# Side-chain swaps in an antibody Fv modelled against a Comamonadaceae excisionase

A tryptophan set in a helix is the most distinctive residue of this largely helical site on an excisionase from Comamonadaceae. Nothing here is measured: all structures and effects on binding are model predictions.

Target: MKHTETSETRADANVPALGPEWIRAEKYFELTGTPVETVRHYKKQGWWLPGKHIATVANRLHVNIKEADAWISKQAKNSQRA

Starting Fv: VH: EVQLQQSGAELVKPGASVKLSCTASGFTVSDYFMHWVKQRPEQGLEWIGRIFLEYGLIKYDPKFQGKATITADTSSNTAYLQLSSLTSEDTAVYYCARLFASSYWGQGTTLTVSS VL: DIVLTQSQKFMSTSVGDRVSVTCKASQNIMSNFAWYQQKPGQSPKALIYSASKRHSGVPDRFTGSGSGTDFTLTISNVQSEDLAEYFCQQNGGGSYTFGGGTKLEIK

H: and L: mark the heavy and light chains, each numbered sequentially, and unprefixed residues belong to the target. Each mutant is built on and compared with the parent, the best design so far, which changes only where stated.

## H:A101->P

H:A101, in CDR-H3, rests against F29. With proline here, binding holds steady in the model. The ring meets E30 instead and H:Y32 leaves L31, apparently an even trade.

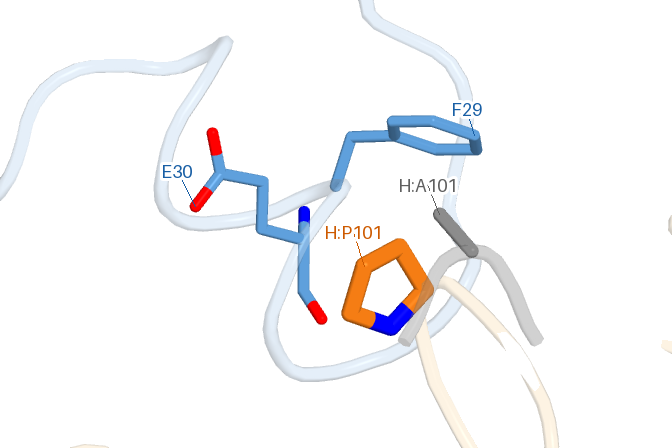
H:A101->P near F29 and E30, with the old side chain gray, the new one orange and target residues blue. Only one of the repeated predictions is pictured each time, with dashes for its possible hydrogen bonds; some don't hold up in repeat predictions, and the text doesn't count them.

## H:Y55->F and L:G93->L

H:Y55, in CDR-H2, hydrogen-bonds to the P20 backbone and touches P20, E21, I65 and K66; L:G93, in CDR-L3, has no stable contact. With both swaps in place, predicted binding is stronger, and this mutant becomes the parent. Phenylalanine keeps the packing without the hydrogen bond, while leucine reaches Q75. Added buried surface may explain the gain, though neither swap is isolated.

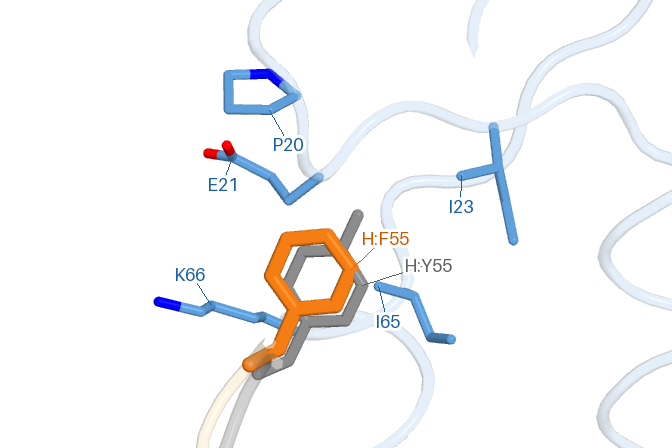
H:Y55->F with P20, E21, I23, I65 and K66.

## L:M30->N and L:L93->I

L:M30, in CDR-L1, lies against H41 and Y42, and L:L93 against Q75. The pair is predicted to be neutral. Asparagine only grazes Y42, while isoleucine meets Q75 and A76, so loss and gain may cancel.

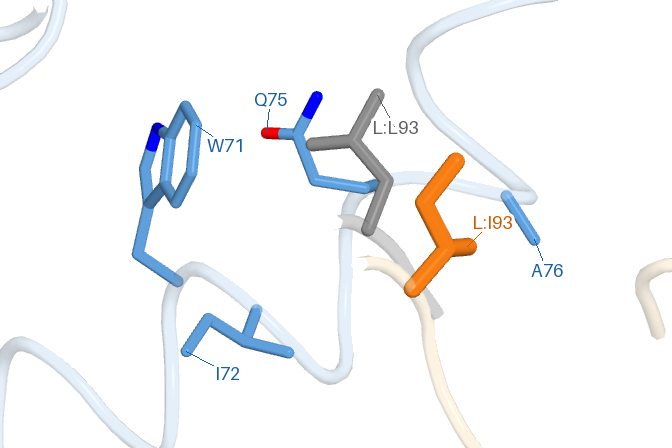
L:L93->I with W71, I72, Q75 and A76.

## L:N32->F

L:N32, in CDR-L1, skims P35, T38 and Y42. In the presence of phenylalanine, modelled binding appears diminished. The ring reaches I72 and the Fv shifts, gaining contacts with I23, K27 and L31 but parting H:F33 from T32, H:F55 from K66 and L:M30 from H41. It seems to fit the original pose poorly.

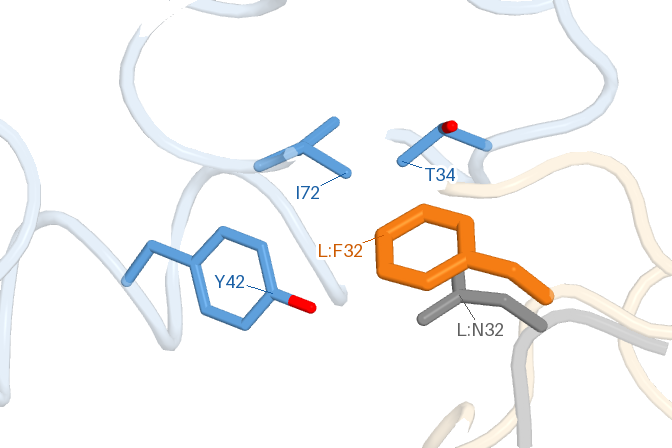
L:N32->F with T34, Y42 and I72, the old binder overlaid on the new pose.

## H:A101->P and L:G94->L

H:A101 touches F29, while L:G94, in CDR-L3, brushes I72 and A76. These swaps are expected to improve binding, and both carry forward. Proline meets E30, leucine settles against I72, and L:Y96 gains a hydrogen bond to the T32 backbone, although H:Y32 releases E30 and L31. Proline alone was neutral, which points to leucine's hydrophobic contact, perhaps with proline's help.

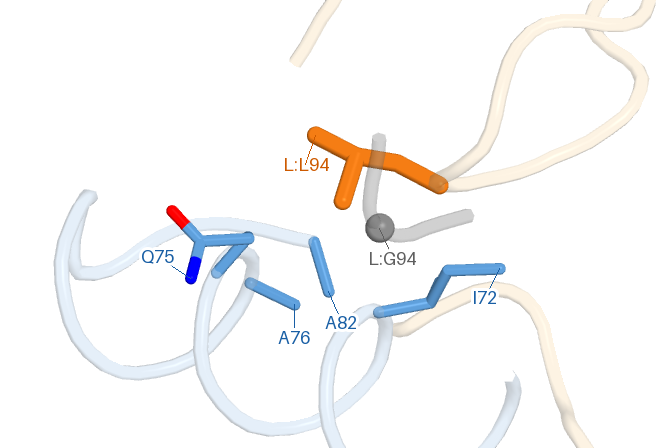
L:G94->L with I72, Q75, A76 and A82.

## H:F33->L and H:P101->S

H:F33, in CDR-H1, spans L31, T32 and I65, and H:P101 touches E30. Binding drops sharply in the model. Leucine retains only T32, serine turns to F29, and L:Y96 loses its hydrogen bond. Uncovering the hydrophobic L31 and I65 is a plausible cost, but serine may contribute.

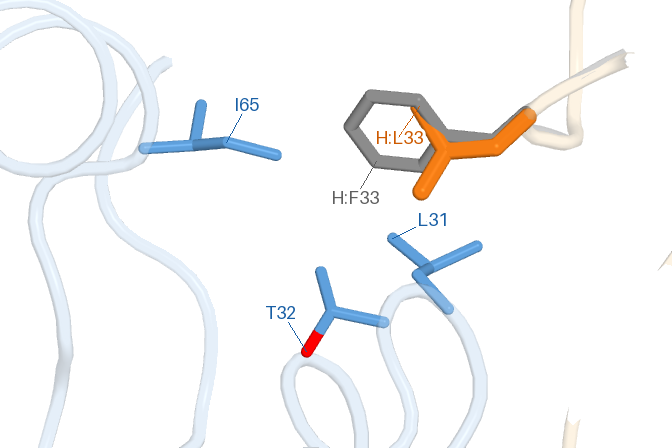
H:F33->L with L31, T32 and I65.

## L:N32->L

L:N32 lightly touches G33, T34, P35 and T38. With leucine in place, predicted binding is weaker than the parent's. Leucine presses against T34 and T38, and L:M30 gains Y42, but L:L93 loses I72. Nonpolar side chains may be ill suited beside these threonines.

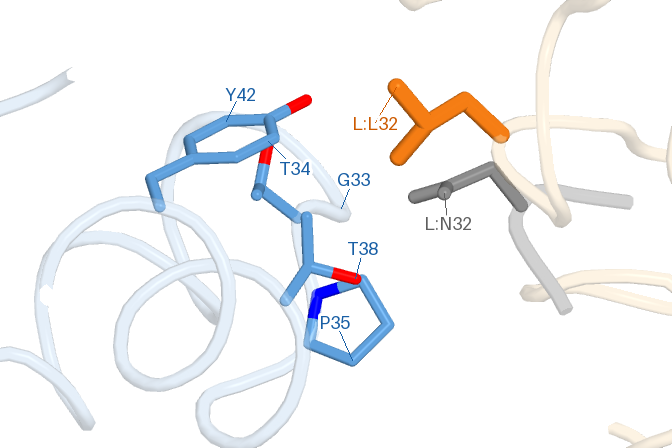
L:N32->L with G33, T34, P35, T38 and Y42.

## L:G92->K

L:G92, in CDR-L3, makes no lasting contact. Lysine is predicted to be beneficial, and this mutant becomes the parent. It merely brushes Y42, while L:Y96 closes against T32 and H:F55 leaves P20. Direct contact explains little; replacing a flexible glycine may steady the loop.

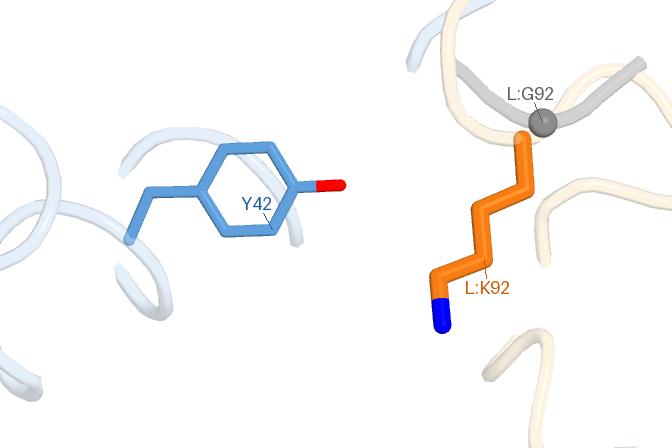
L:G92->K beside Y42.

## H:F55->Y and L:L94->Y

H:F55 contacts E21, I65 and K66, and L:L94 contacts T32 and I72. With both tyrosines present, modelled binding appears diminished. H:Y55 regains the P20 backbone bond but loses K66, and L:Y94 keeps only I72. H:K59 forms a salt bridge with D69 and a hydrogen bond with S73, yet L:L93 leaves W71 and L:Y96 loosens against T32. The polar gains apparently do not repay the lost packing.

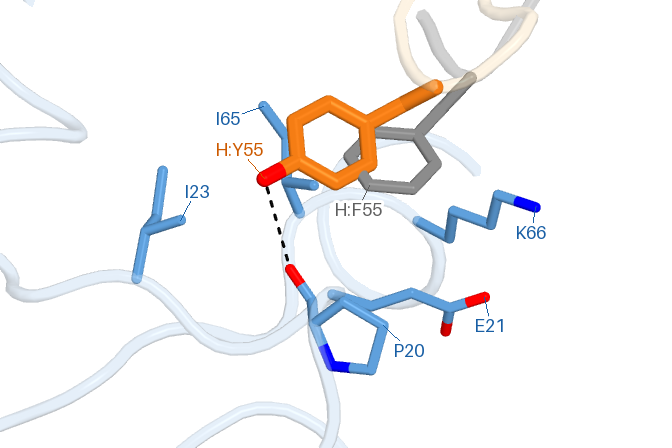
H:F55->Y with P20, E21, I23, I65 and K66.

## L:L94->Y

L:L94 bridges T32 and I72. Tyrosine alone is expected to weaken binding. It moves to S73 and A76, and L:L93 also loses I72, though H:K59 bonds to S73 and H:F55 regains P20. In both mutants carrying it, the ring seems too large for leucine's niche.

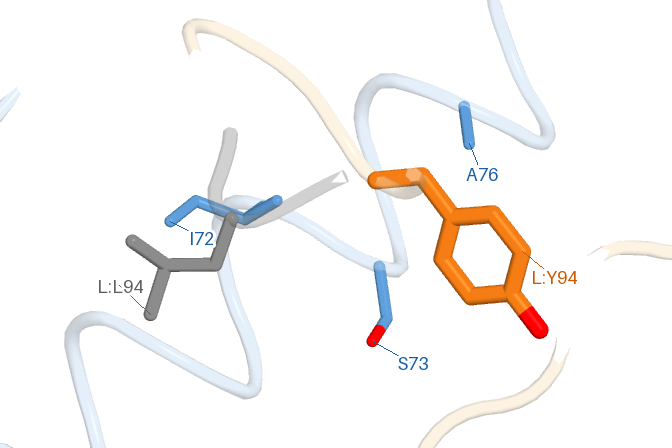
L:L94->Y with I72, S73 and A76, the old binder overlaid on the new pose.

## H:P101->F and L:N32->E

H:P101 touches E30, and in this parent L:N32 hydrogen-bonds to T38. Binding drops in the model. Phenylalanine covers F29 and E30, glutamate meets P35 without bonding to T38, and L:Y96 loosens against T32. A preference for a small, neutral amide would fit every swap of L:N32, although phenylalanine may share the cost here.

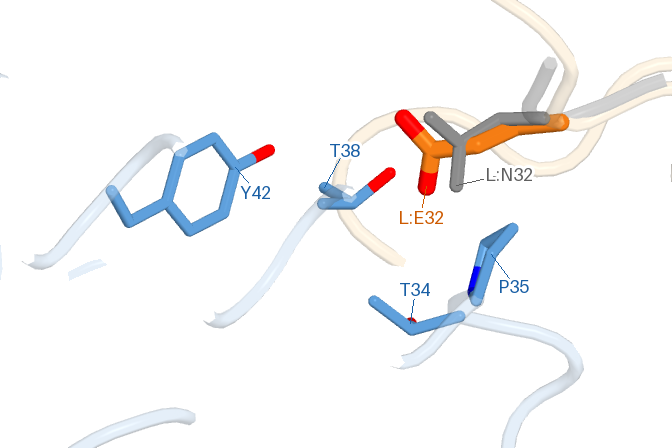
L:N32->E with T34, P35, T38 and Y42.

## H:F52->K and L:S50->W

H:F52, in CDR-H2, covers L31 and I65; L:S50, in CDR-L2, grazes F29 and P35. With both swaps in place, predicted binding is far weaker. Lysine keeps only L31, while tryptophan lies against F29 and P35. A charge on the hydrophobic patch is a likely penalty, but tryptophan's bulk could also matter.

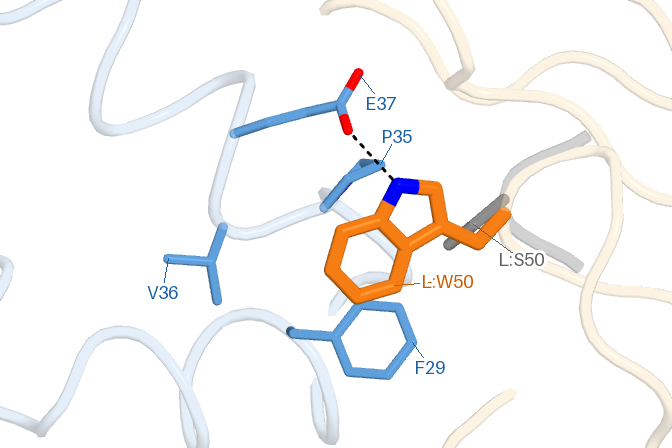
L:S50->W with F29, P35, V36 and E37.

## L:K92->R and L:Y96->F

L:K92 brushes Y42, while L:Y96, in CDR-L3, rests against T32 and hydrogen-bonds to its backbone. The pair is predicted to be detrimental. Arginine still only skims Y42, and phenylalanine, lacking the hydroxyl, hardly reaches T32. The lost bond is the likelier cause, though it is not isolated.

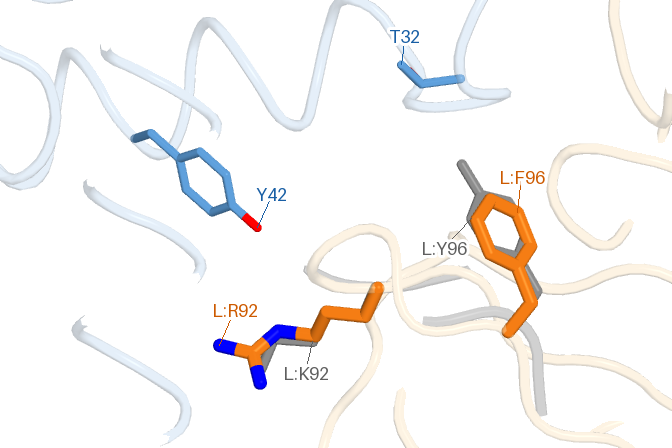
L:Y96->F and L:K92->R with T32 and Y42.

## L:N91->D and L:K92->R

L:N91, in CDR-L3, hydrogen-bonds to the backbone of T32 and G33, and L:K92 brushes Y42. In the presence of these swaps, modelled binding appears greatly diminished. Aspartate loses the bonds, arginine stays marginal, and L:Y96 loosens against T32. Unlike asparagine, charged aspartate cannot donate hydrogen bonds to backbone carbonyls, which may explain why this pair fares worse than the previous one.

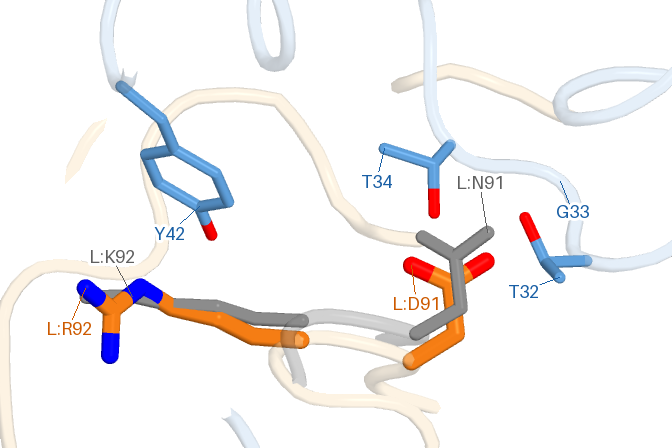
L:N91->D and L:K92->R with T32, G33, T34 and Y42.

## H:F55->M and L:Y49->Q

H:F55 contacts E21, I65 and K66, and the framework residue L:Y49 contacts F29. The swaps are expected to leave binding as is. Methionine keeps its predecessor's partners and adds P20, while glutamine still meets F29. Neither position seems to require a ring.

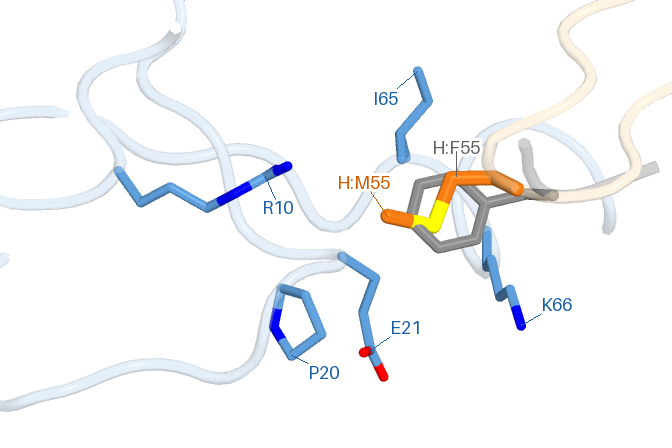
H:F55->M with R10, P20, E21, I65 and K66.

## H:Y32->F and H:F33->Y

In CDR-H1, H:Y32 touches L31, and H:F33 spans L31, T32 and I65. Binding holds steady in the model. H:F32 only grazes L31, and H:Y33 keeps L31 and T32 but not I65. Preserving both rings may be enough.

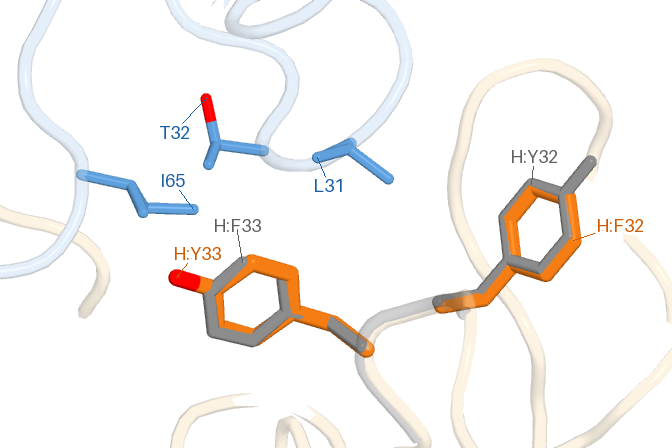
H:F33->Y and H:Y32->F with L31, T32 and I65.

## L:S50->V and L:Y96->P

L:S50 grazes F29 and P35, while L:Y96 contacts T32 and bonds to its backbone. With both swaps in place, predicted binding is weaker than the parent's. Valine engages F29 and P35, but proline makes no stable contact and L:N91 loses its bond to G33. As with L:Y96->F, weaker backbone anchoring is a plausible cause, though valine's share is unknown.

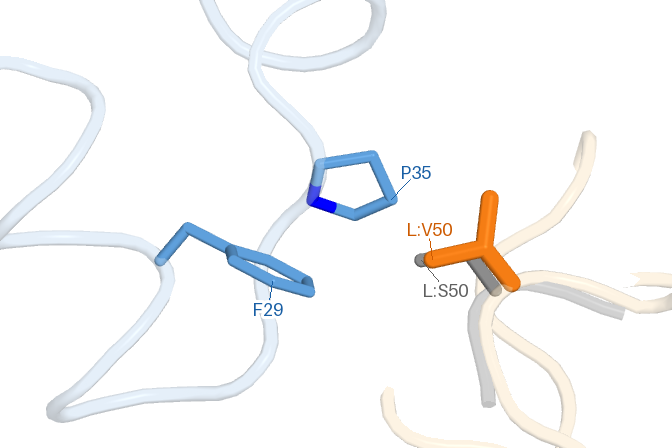
L:S50->V with F29 and P35.

## Final design and the target's preferences

The best design carries H:Y55->F, H:A101->P, L:G92->K, L:G93->L and L:G94->L. It is predicted to bind far better than the starting Fv, with a confidently modelled interface.

Final Fv: VH: EVQLQQSGAELVKPGASVKLSCTASGFTVSDYFMHWVKQRPEQGLEWIGRIFLEFGLIKYDPKFQGKATITADTSSNTAYLQLSSLTSEDTAVYYCARLFPSSYWGQGTTLTVSS VL: DIVLTQSQKFMSTSVGDRVSVTCKASQNIMSNFAWYQQKPGQSPKALIYSASKRHSGVPDRFTGSGSGTDFTLTISNVQSEDLAEYFCQQNKLLSYTFGGGTKLEIK

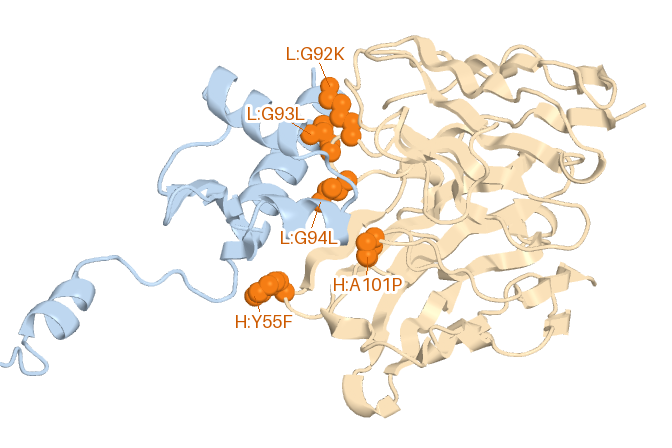
The final complex, with the target pale blue, the binder pale orange and side chains that differ from the start as orange spheres.

The predictions favor hydrophobic cover on two patches: aromatic H:F33 and H:F52 over L31 and I65, and aliphatic L:L93 and L:L94 along W71 and I72. They also favor the hydrogen-bonding side chains of L:N91 and L:Y96 at the T32–G33 backbone, a small amide at L:32 beside T38, and lysine over glycine at L:92. The H:R50 salt bridge with D69 and the H:F100 contacts with T32 and G33 are present in the first and final designs but go untested. H:55, L:30 and L:49 appear more tolerant.

The models argue against larger or nonpolar side chains at L:32 and tyrosine at L:94. On evidence from paired swaps only, they also disfavor leucine at H:33, charge at H:52 or L:91, and losing the L:Y96 hydroxyl. Added contacts seldom help in these predictions when they come at the expense of either hydrophobic patch or the backbone hydrogen bonds.